# Fitting a helical minibinder to a putative Ivy protein

The target is a putative inhibitor of vertebrate lysozyme (Ivy) from Candidatus Glomeribacter gigasporarum, possibly one domain of the full protein. The binding site combines a histidine-bearing loop, a short helix and the target's C-terminal tail.

Target sequence: MKKLGRFLLFPLFISITYAAFTAEAVTFADLASQLSYRTAWRNLFKGEKHVPAWVRLARGKSSPYSSVLIAGKNYVSGEMCKPHHCGSHRFYGIFSEDQKQAWGLLVTIKNTVDAIQNPSRYATYRWFGKPDDSIKAHLMGQLRADPNWK

Starting design, a 79-residue minibinder: MLTPEERAREYIRALLRAARRSGGSPAAYLFAFISAGPGVILEELAKSENPEVREEARRQLESDESDEEAIRFLLRFVP

Predicted starting complex, target first:
């Protein structure tokens, strides 16, 4: 009746916590390339002219995606940027939970020295997928979360 | 009219000012370059009349490696 004191499953509990902390590294660009998301991604740019290849092919530098709640609905959201040009060529994207729809915002900033301190003065915004106001607010919020965004 | 190197140096000065406003540490300096992306500066240097500078800038623009190596190259132009 005294065998209960060795439930140091703490290592197992600690391992689970550690694994959860370290295992969530799938990027938004990786998602856009996966089979289940790829149709929504391609449809997002269907009929659009002059979409940069790094956007259309999801070949940007990218951060891990996030699950987000917007107006009571779950989405998967993230970002990517043009290689070597992450300050001036950025894409903010979002997928519906069922993976069938996507929306996006491409931000391009004119290459000028003043844009370093005043990026919003030189920004062009290109919306994809006809997002509603709540999705637009989310995508703009990701842009404005950049501490260098003025 | 500014040379490509002079334009690149002006861009770098603006990044250094932004880094000083963020605390001026070596990490803030590196973070400013990573956040802006070195490509804008590399594109200016790729127009240089100095063939060593021009070719290295083009090599960095075509690299699939991290921007850290490009930033080390750009640090040569800091006063």
């Amino acid at each position: 009746m005294k065998k209960l004191g060795r439930f140091l499953l703490f290592p197992l509990f600690i391992s689970i916590t550690y694994a959860a902390f370290t295992a969530e590294a799938v990027t938004f660009a990786d998602l856009a390339s996966q089979l289940s998301y790829r149709t929504a991604w391609r449809n997002l740019f269907k009929g659009e002219k002059h979409v940069p290849a790094w956007v259309r092919l999801a070949r940007g530098k990218s951060s891990p995606y996030s699950s987000v709640l917007i107006a009571g609905k779950n989405y998967v959201s993230g970002e990517m940027c043009k290689p070597h040009h992450c300050g001036s060529h950025r894409f903010y994207g979002i997928f519906s939970e069922d993976q069938k729809q996507a929306w996006g915002l491409l931000v391009t900033i004119k290459n000028t020295v003043d844009a370093i301190q005043n990026p919003s003065r030189y920004a062009t915004y290109r919306w994809f997928g006809k997002p509603d106001d709540s999705i637009k607010a989310h995508l703009m919020g990701q842009l404005r979360a950049d501490p260098n965004w003025k | 009219m500014l040379t490509p190197e002079e334009r690149a140096r002006e861009y770098i000065r603006a990044l250094l000012r932004a880094a000083r406003r963020s605390g001026g540490s070596p990490a803030a300096y590196l973070f400013a370059f990573i956040s802006a992306g070195p490509g804008v500066i590399l594109e200016e240097l790729a127009k240089s009349e100095n063939p060593e500078v021009r070719e290295e800038a083009r090599r960095q623009l075509e690299s699939d490696e991290s921007d850290e190596e490009a930033i080390r190259f750009l640090l040569r132009f800091v006063p």

The target's loop runs from P83 to S88, its helix presents V113, I116 and Q117 just after N111 and T112, and its tail includes P147, N148 and K150. At the start, the binder's first helix rests on the target helix, while its second and third helices and the following loop gather around target H84.

Every structure and outcome here is a prediction, and nothing has been measured. Each trial makes substitutions in the working design, meaning the best binder so far, and is compared with it.

## Helix 2 against the histidine loop

Trial 1 combines E10Q, A14K, I34V and G39E. Binder E10 and A14 graze the target helix, I34 grazes target C86, and G39 makes a backbone hydrogen bond with target H84. The set is predicted to underperform the working design by a wide margin. No reliable bound arrangement emerges. Glutamate may crowd a close backbone approach at position 39, but any of the four could be responsible.

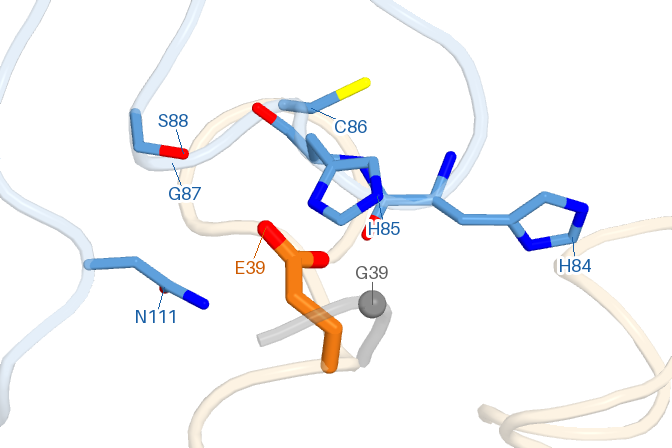
G39E beside target H84, H85, C86 and G87, with the old side chain gray, the new one orange and target residues blue. The close-ups each come from a single predicted structure, whose polar contacts are dashed; the text counts only contacts that most of the models share.

Trial 2 makes only P38S, replacing a proline that packs on target H84. On this prediction, binding would be much weaker. Again the binder finds no convincing placement. In this version of the design, proline's rigid ring may be needed to steady the segment facing the loop.

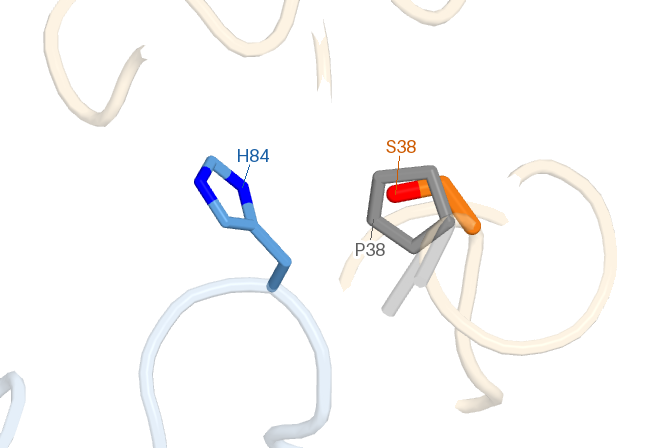
P38S next to target H84.

Trial 3 brings together A18G, I34L, G37Y and D64E. Binder A18 and D64 have no lasting target contact, I34 brushes target C86, and G37 brushes H84, C86 and G87. The variant is predicted to bind better and becomes the working design.

The binder shifts, and its Y37 hydrogen-bonds to the backbone of target G87 while packing on G87, S88 and I116. Binder A36 gains a backbone hydrogen bond with C86, though L15 leaves I116. G18 only grazes Q117, and L34 and E64 make no steady contact. A tyrosine bridging the target's loop and helix is an attractive explanation, although it is not tested alone.

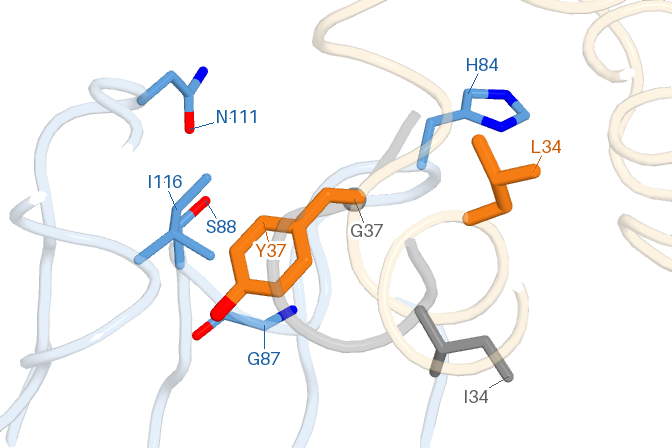
G37Y and I34L with target H84, G87, S88, N111 and I116.

## Helices 1 and 2 across the target helix and loop

Trial 4 tries Y11L, L15F, G18F and F31M. Binder Y11 hydrogen-bonds to the backbone of target N111 and packs on T112 and V113. L15 touches V113 and Q117, with a backbone hydrogen bond to the latter, G18 grazes Q117, and F31 has no steady contact. This set is expected to underperform the working design. F15 packs on I116 and F18 on Q117, but L11 hardly reaches V113. The new rings may not repay the lost contacts.

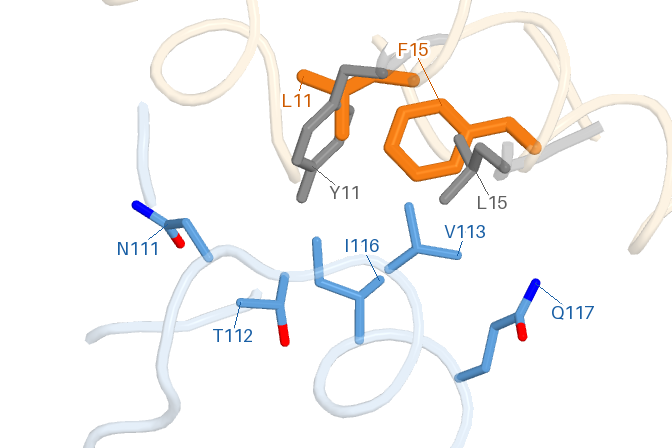
Y11L and L15F facing target N111, T112, V113, I116 and Q117.

Trial 5 pairs G18A with P38S. Binder G18 lightly touches target Q117, and P38 packs on H84. On this prediction, the pair would make binding much stronger, and both are carried forward. S38 hydrogen-bonds to H84, A18 grazes Q117 and N148, and binder Y11, A14 and L15 all gain packing on I116, although Y37 leaves S88.

Alanine favors a helix more than glycine does, which may firm up helix 1. Yet A18 and S38 were also together in trial 2. The only differences are L34, Y37 and E64, so the serine's value appears to depend on its surroundings.

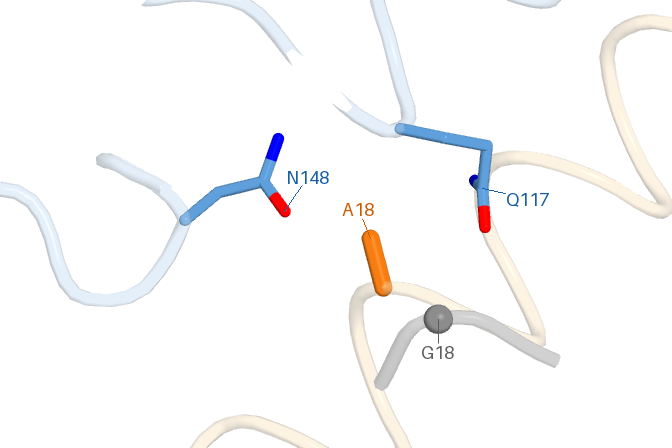
G18A beside target Q117 and N148.

Trial 6 makes A36K, Y37I, E43L and L61H. Binder A36 packs on target C86 and forms backbone hydrogen bonds with C86 and G87, while Y37 packs on G87 and I116. E43 hydrogen-bonds to H85, and L61 has a backbone hydrogen bond to H84. The variant is predicted to bind far worse.

K36 keeps its backbone bonds and adds a salt bridge with target D146, and H61 bonds to H85. However, I37 touches only I116, L43 cannot replace glutamate's hydrogen bond, and the binder moves, taking Y11, A14 and L15 off I116. The new polar contacts seem a poor trade for those losses.

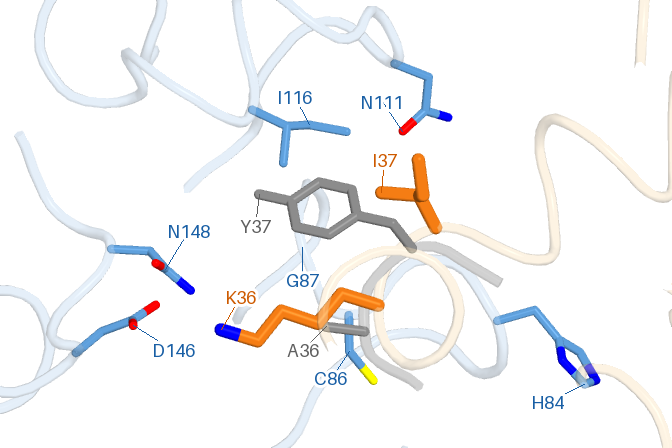
A36K and Y37I among target H84, C86, G87, I116 and D146.

## The rim of the interface

Trial 7 makes S63D in the binder loop after helix 3, where serine has a backbone hydrogen bond to target H84. The substitution is predicted to outperform the working design and is kept. D63 retains that bond, binder E64 gains packing on target P83, and binder L61 loses its bond to H84. With no new contact of its own, aspartate may act by adjusting the loop's shape.

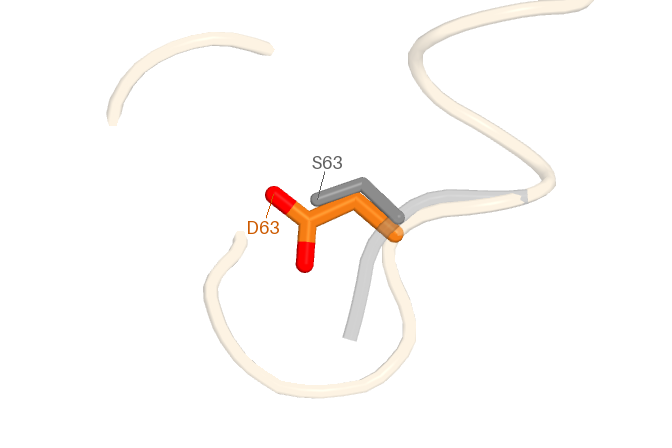
S63D, with no target residue near enough to be drawn.

Trial 8 combines R17N, A18E, S25W and G39S. Binder R17 packs on and hydrogen-bonds to target Q117, A18 grazes Q117 and N148, S25 has no steady contact, and G39 bonds backbone to backbone with H84. On this prediction, binding would be much weaker. The model cannot place the binder with confidence. As in trial 1, G39 has acquired a side chain, which suggests little room there, though shortening R17 or adding charge at 18 could also matter.

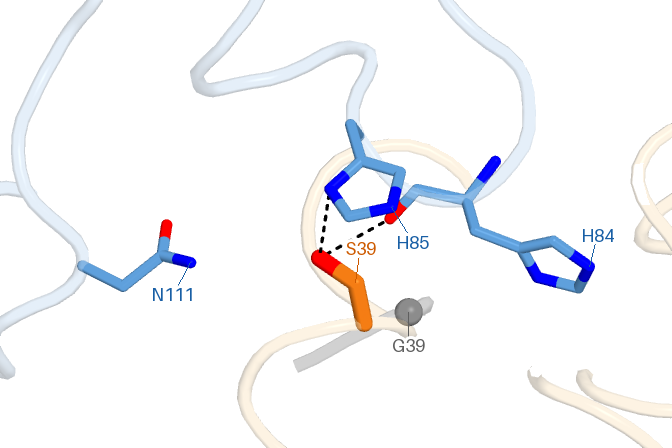
G39S near target H84, H85 and N111.

Trial 9 makes Y29V, removing a binder ring that packs on target P147. This variant is predicted to bind worse. V29 has no steady contact, and helix 1 is affected too: A14 trades I116 for V113, and both A14 and R17 lose hydrogen bonds to Q117. Aromatic rings stack well against proline, and valine is probably too short to substitute.

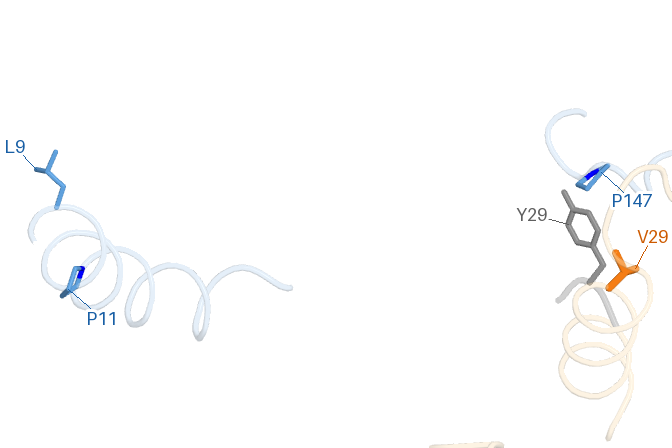
Y29V with target P147, L9 and P11.

## The binder's helices and their neighboring loop

Trial 10 tries Y11V, A14I, S22I and F31L. Binder Y11 bonds to the target's N111 backbone and packs on T112, V113 and I116. A14 touches I116 and has a backbone hydrogen bond to Q117, S22 packs on P147, and F31 has no steady contact. The set is predicted to roughly match the working design and is not adopted.

V11 only skims I116, but I14 covers V113, I116 and Q117, and I22 reaches both P147 and N148. Binder R17 leaves Q117, and R21 loses its hydrogen bond to N148. The added packing may offset these losses.

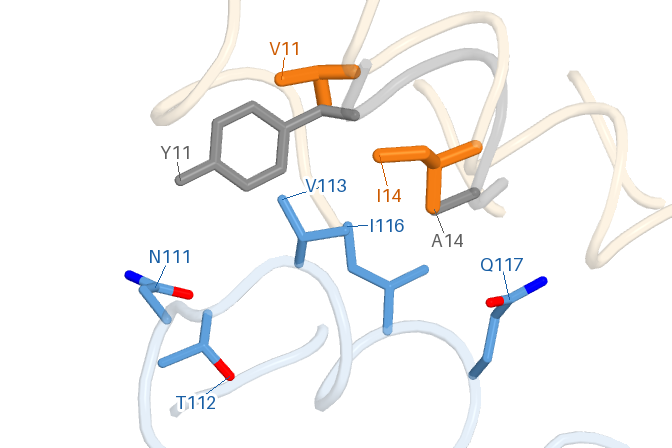
A14I and Y11V against target N111, T112, V113, I116 and Q117.

Trial 11 makes Q60A, at a binder residue with a backbone hydrogen bond to target H84. On this prediction, binding would be about the same, so Q60 stays. Alanine preserves the bond, and binder L61 and D67 gain bonds to H84. A contact made through the backbone evidently needs little from this side chain.

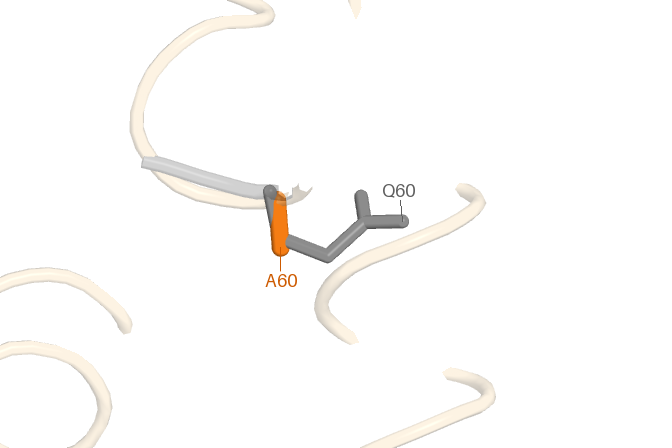
Q60A, with no target residue close enough to appear.

Trial 12 pairs F33R with D63L. Binder F33 packs on target N148, and D63 has its backbone bond to H84. The variant is predicted to bind far worse. Both contacts survive, and S38 adds a backbone bond with H84, but binder R17 and R21 lose contacts with Q117. The contacts at the substituted positions do not explain so large a drop.

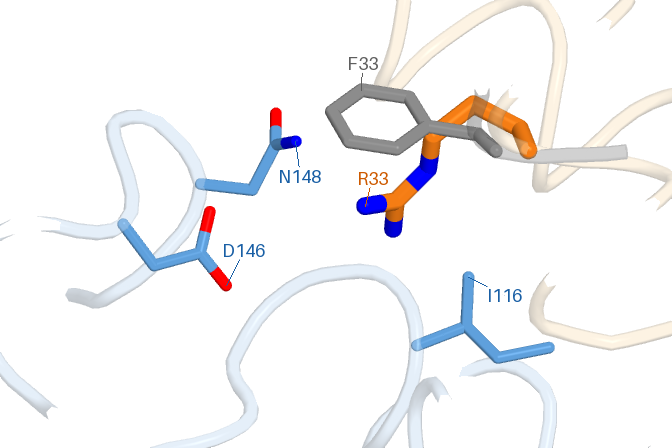
F33R near target I116, D146 and N148.

Trial 13 makes A14L and A27V. Binder A14 contacts target I116 and Q117, while A27 has no steady contact. The pair is expected to roughly match the working design, which is unchanged. The binder shifts: L14 packs on V113, and Y11 leaves N111, T112 and V113. Meanwhile, binder A18 gains packing on Q117 and F33 on I116. The larger side chain seems to redistribute contacts without a net benefit.

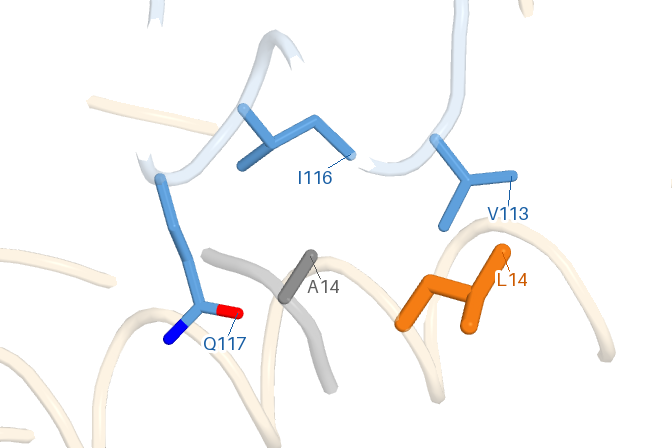
A14L facing target V113, I116 and Q117.

Trial 14 makes F31L alone, at a helix 2 position with no lasting target contact. On this prediction, binding would be little different, and F31 stays. Leucine makes no steady contact either, so one hydrophobic side chain appears to serve about as well as the other.

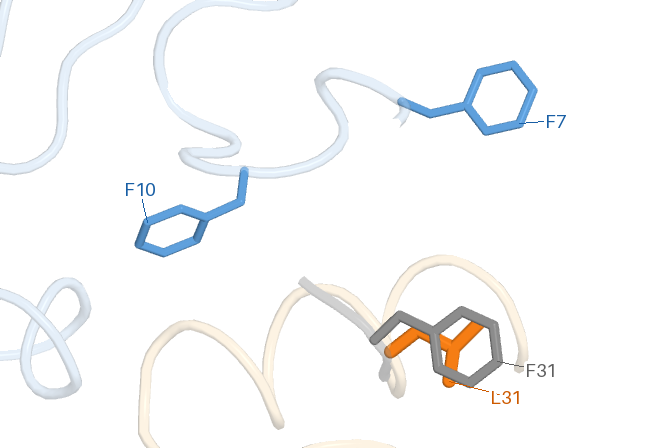
F31L with target F7 and F10.

## Contacts with the target's tail and histidine loop

Trial 15 combines Y29W, A32I, F33R and V40I. Binder Y29 packs on target P147, F33 on N148 and V40 on N111, while A32 has no steady contact. The variant is predicted to bind worse.

W29 and I40 keep their partners, but I32 and R33 only skim the tail. Binder A14 and R21 lose contacts with Q117, and R21 loses its bond to N148. F33R is shared with trial 12, making arginine a suspect, though it is never isolated.

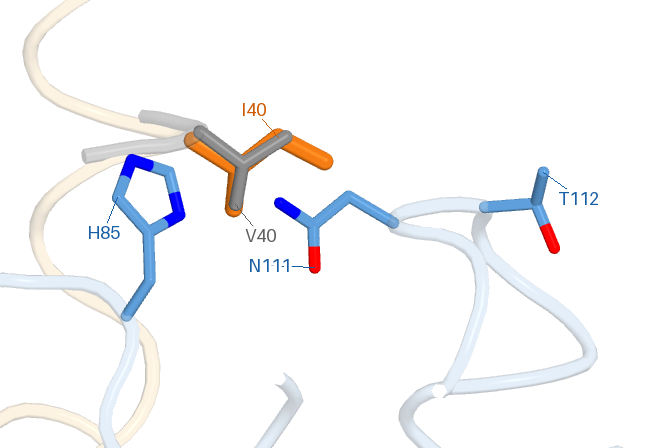
V40I beside target H85, N111 and T112.

Trial 16 tries A18I and L61Y. Binder A18 grazes target Q117 and N148, and L61 grazes H84. The set is predicted to roughly match the working design and is left behind. I18 packs on Q117 and N148, and Y61 packs on H84 while bonding to both histidines. However, binder A14 and L15 leave I116, and A14 loses its bond to Q117, which may cancel the gains.

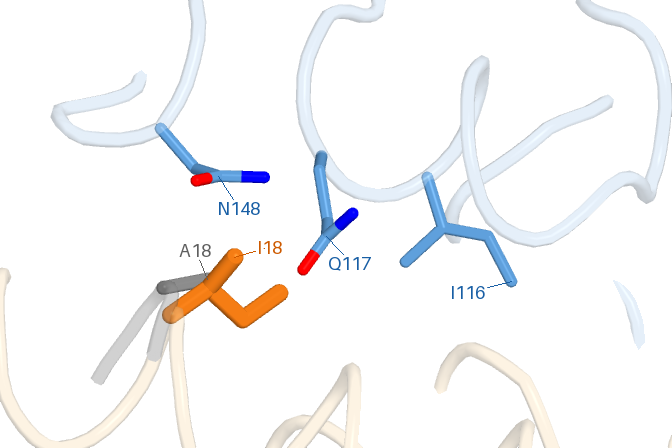
A18I near target I116, Q117 and N148.

Trial 17 pairs Y29F with E64D. Binder Y29 packs on target P147 and E64 on P83. On this prediction, binding would be much weaker. D64 still touches P83, but F29 loses steady contact. Binder A14 again trades I116 and Q117 for V113, and Y11 leaves T112, although R21 gains a bond to Q117. The resemblance to trial 9 suggests that tyrosine offers more than a bare ring, but the shorter acid at 64 may share the blame.

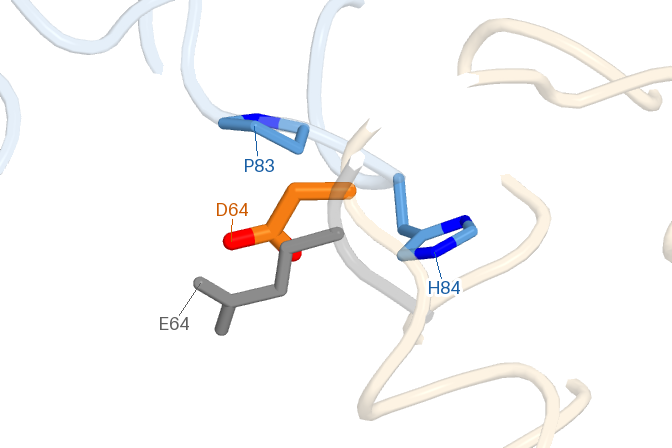
E64D beside target P83 and H84.

## What this target wants

The best design is the one from trial 7, which carries I34L, G37Y, P38S, S63D and D64E. It is predicted to bind far better than the starting design, with a confidently modelled interface.

Final sequence: MLTPEERAREYIRALLRAARRSGGSPAAYLFAFLSAYSGVILEELAKSENPEVREEARRQLEDEESDEEAIRFLLRFVP

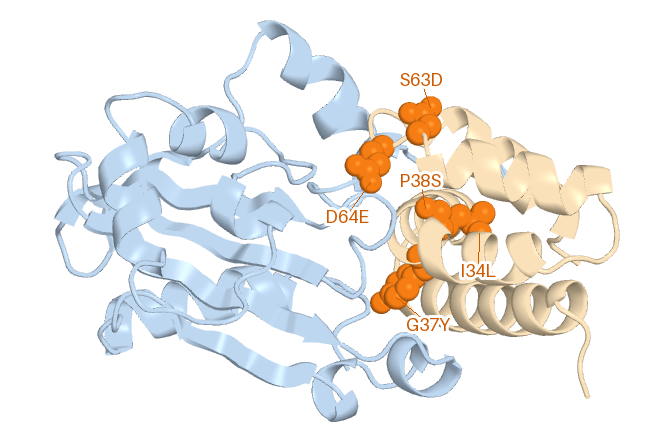
The final complex, with the target pale blue, the binder pale orange and side chains that differ from the start as orange spheres.

At the target's histidine loop, the predictions favor close backbone pairing through binder A36 and G39, with polar side chains at S38 and E43 for target H84 and H85. Tyrosine at 37 links that loop to target I116, and serine at 38 is favored only in the background containing L34, Y37 and E64. In the binder's own loop, aspartate is preferred to serine at 63, E64 rests on target P83, and D67 forms a salt bridge with target K61.

On the target helix, the favored design surrounds I116 with binder Y11, A14, L15 and Y37, while the long side chains of R17 and R21 hydrogen-bond to Q117. At the tail, it sets binder Y29 against P147 and F33 against N148.

The predictions argue against replacing Y29 and, less directly because other substitutions came along, against a side chain at 39 or arginine at 33. Extra bulk at 14, 18 or 61 brings no net gain in the combinations tried: new contacts there come with the loss of others along the target helix.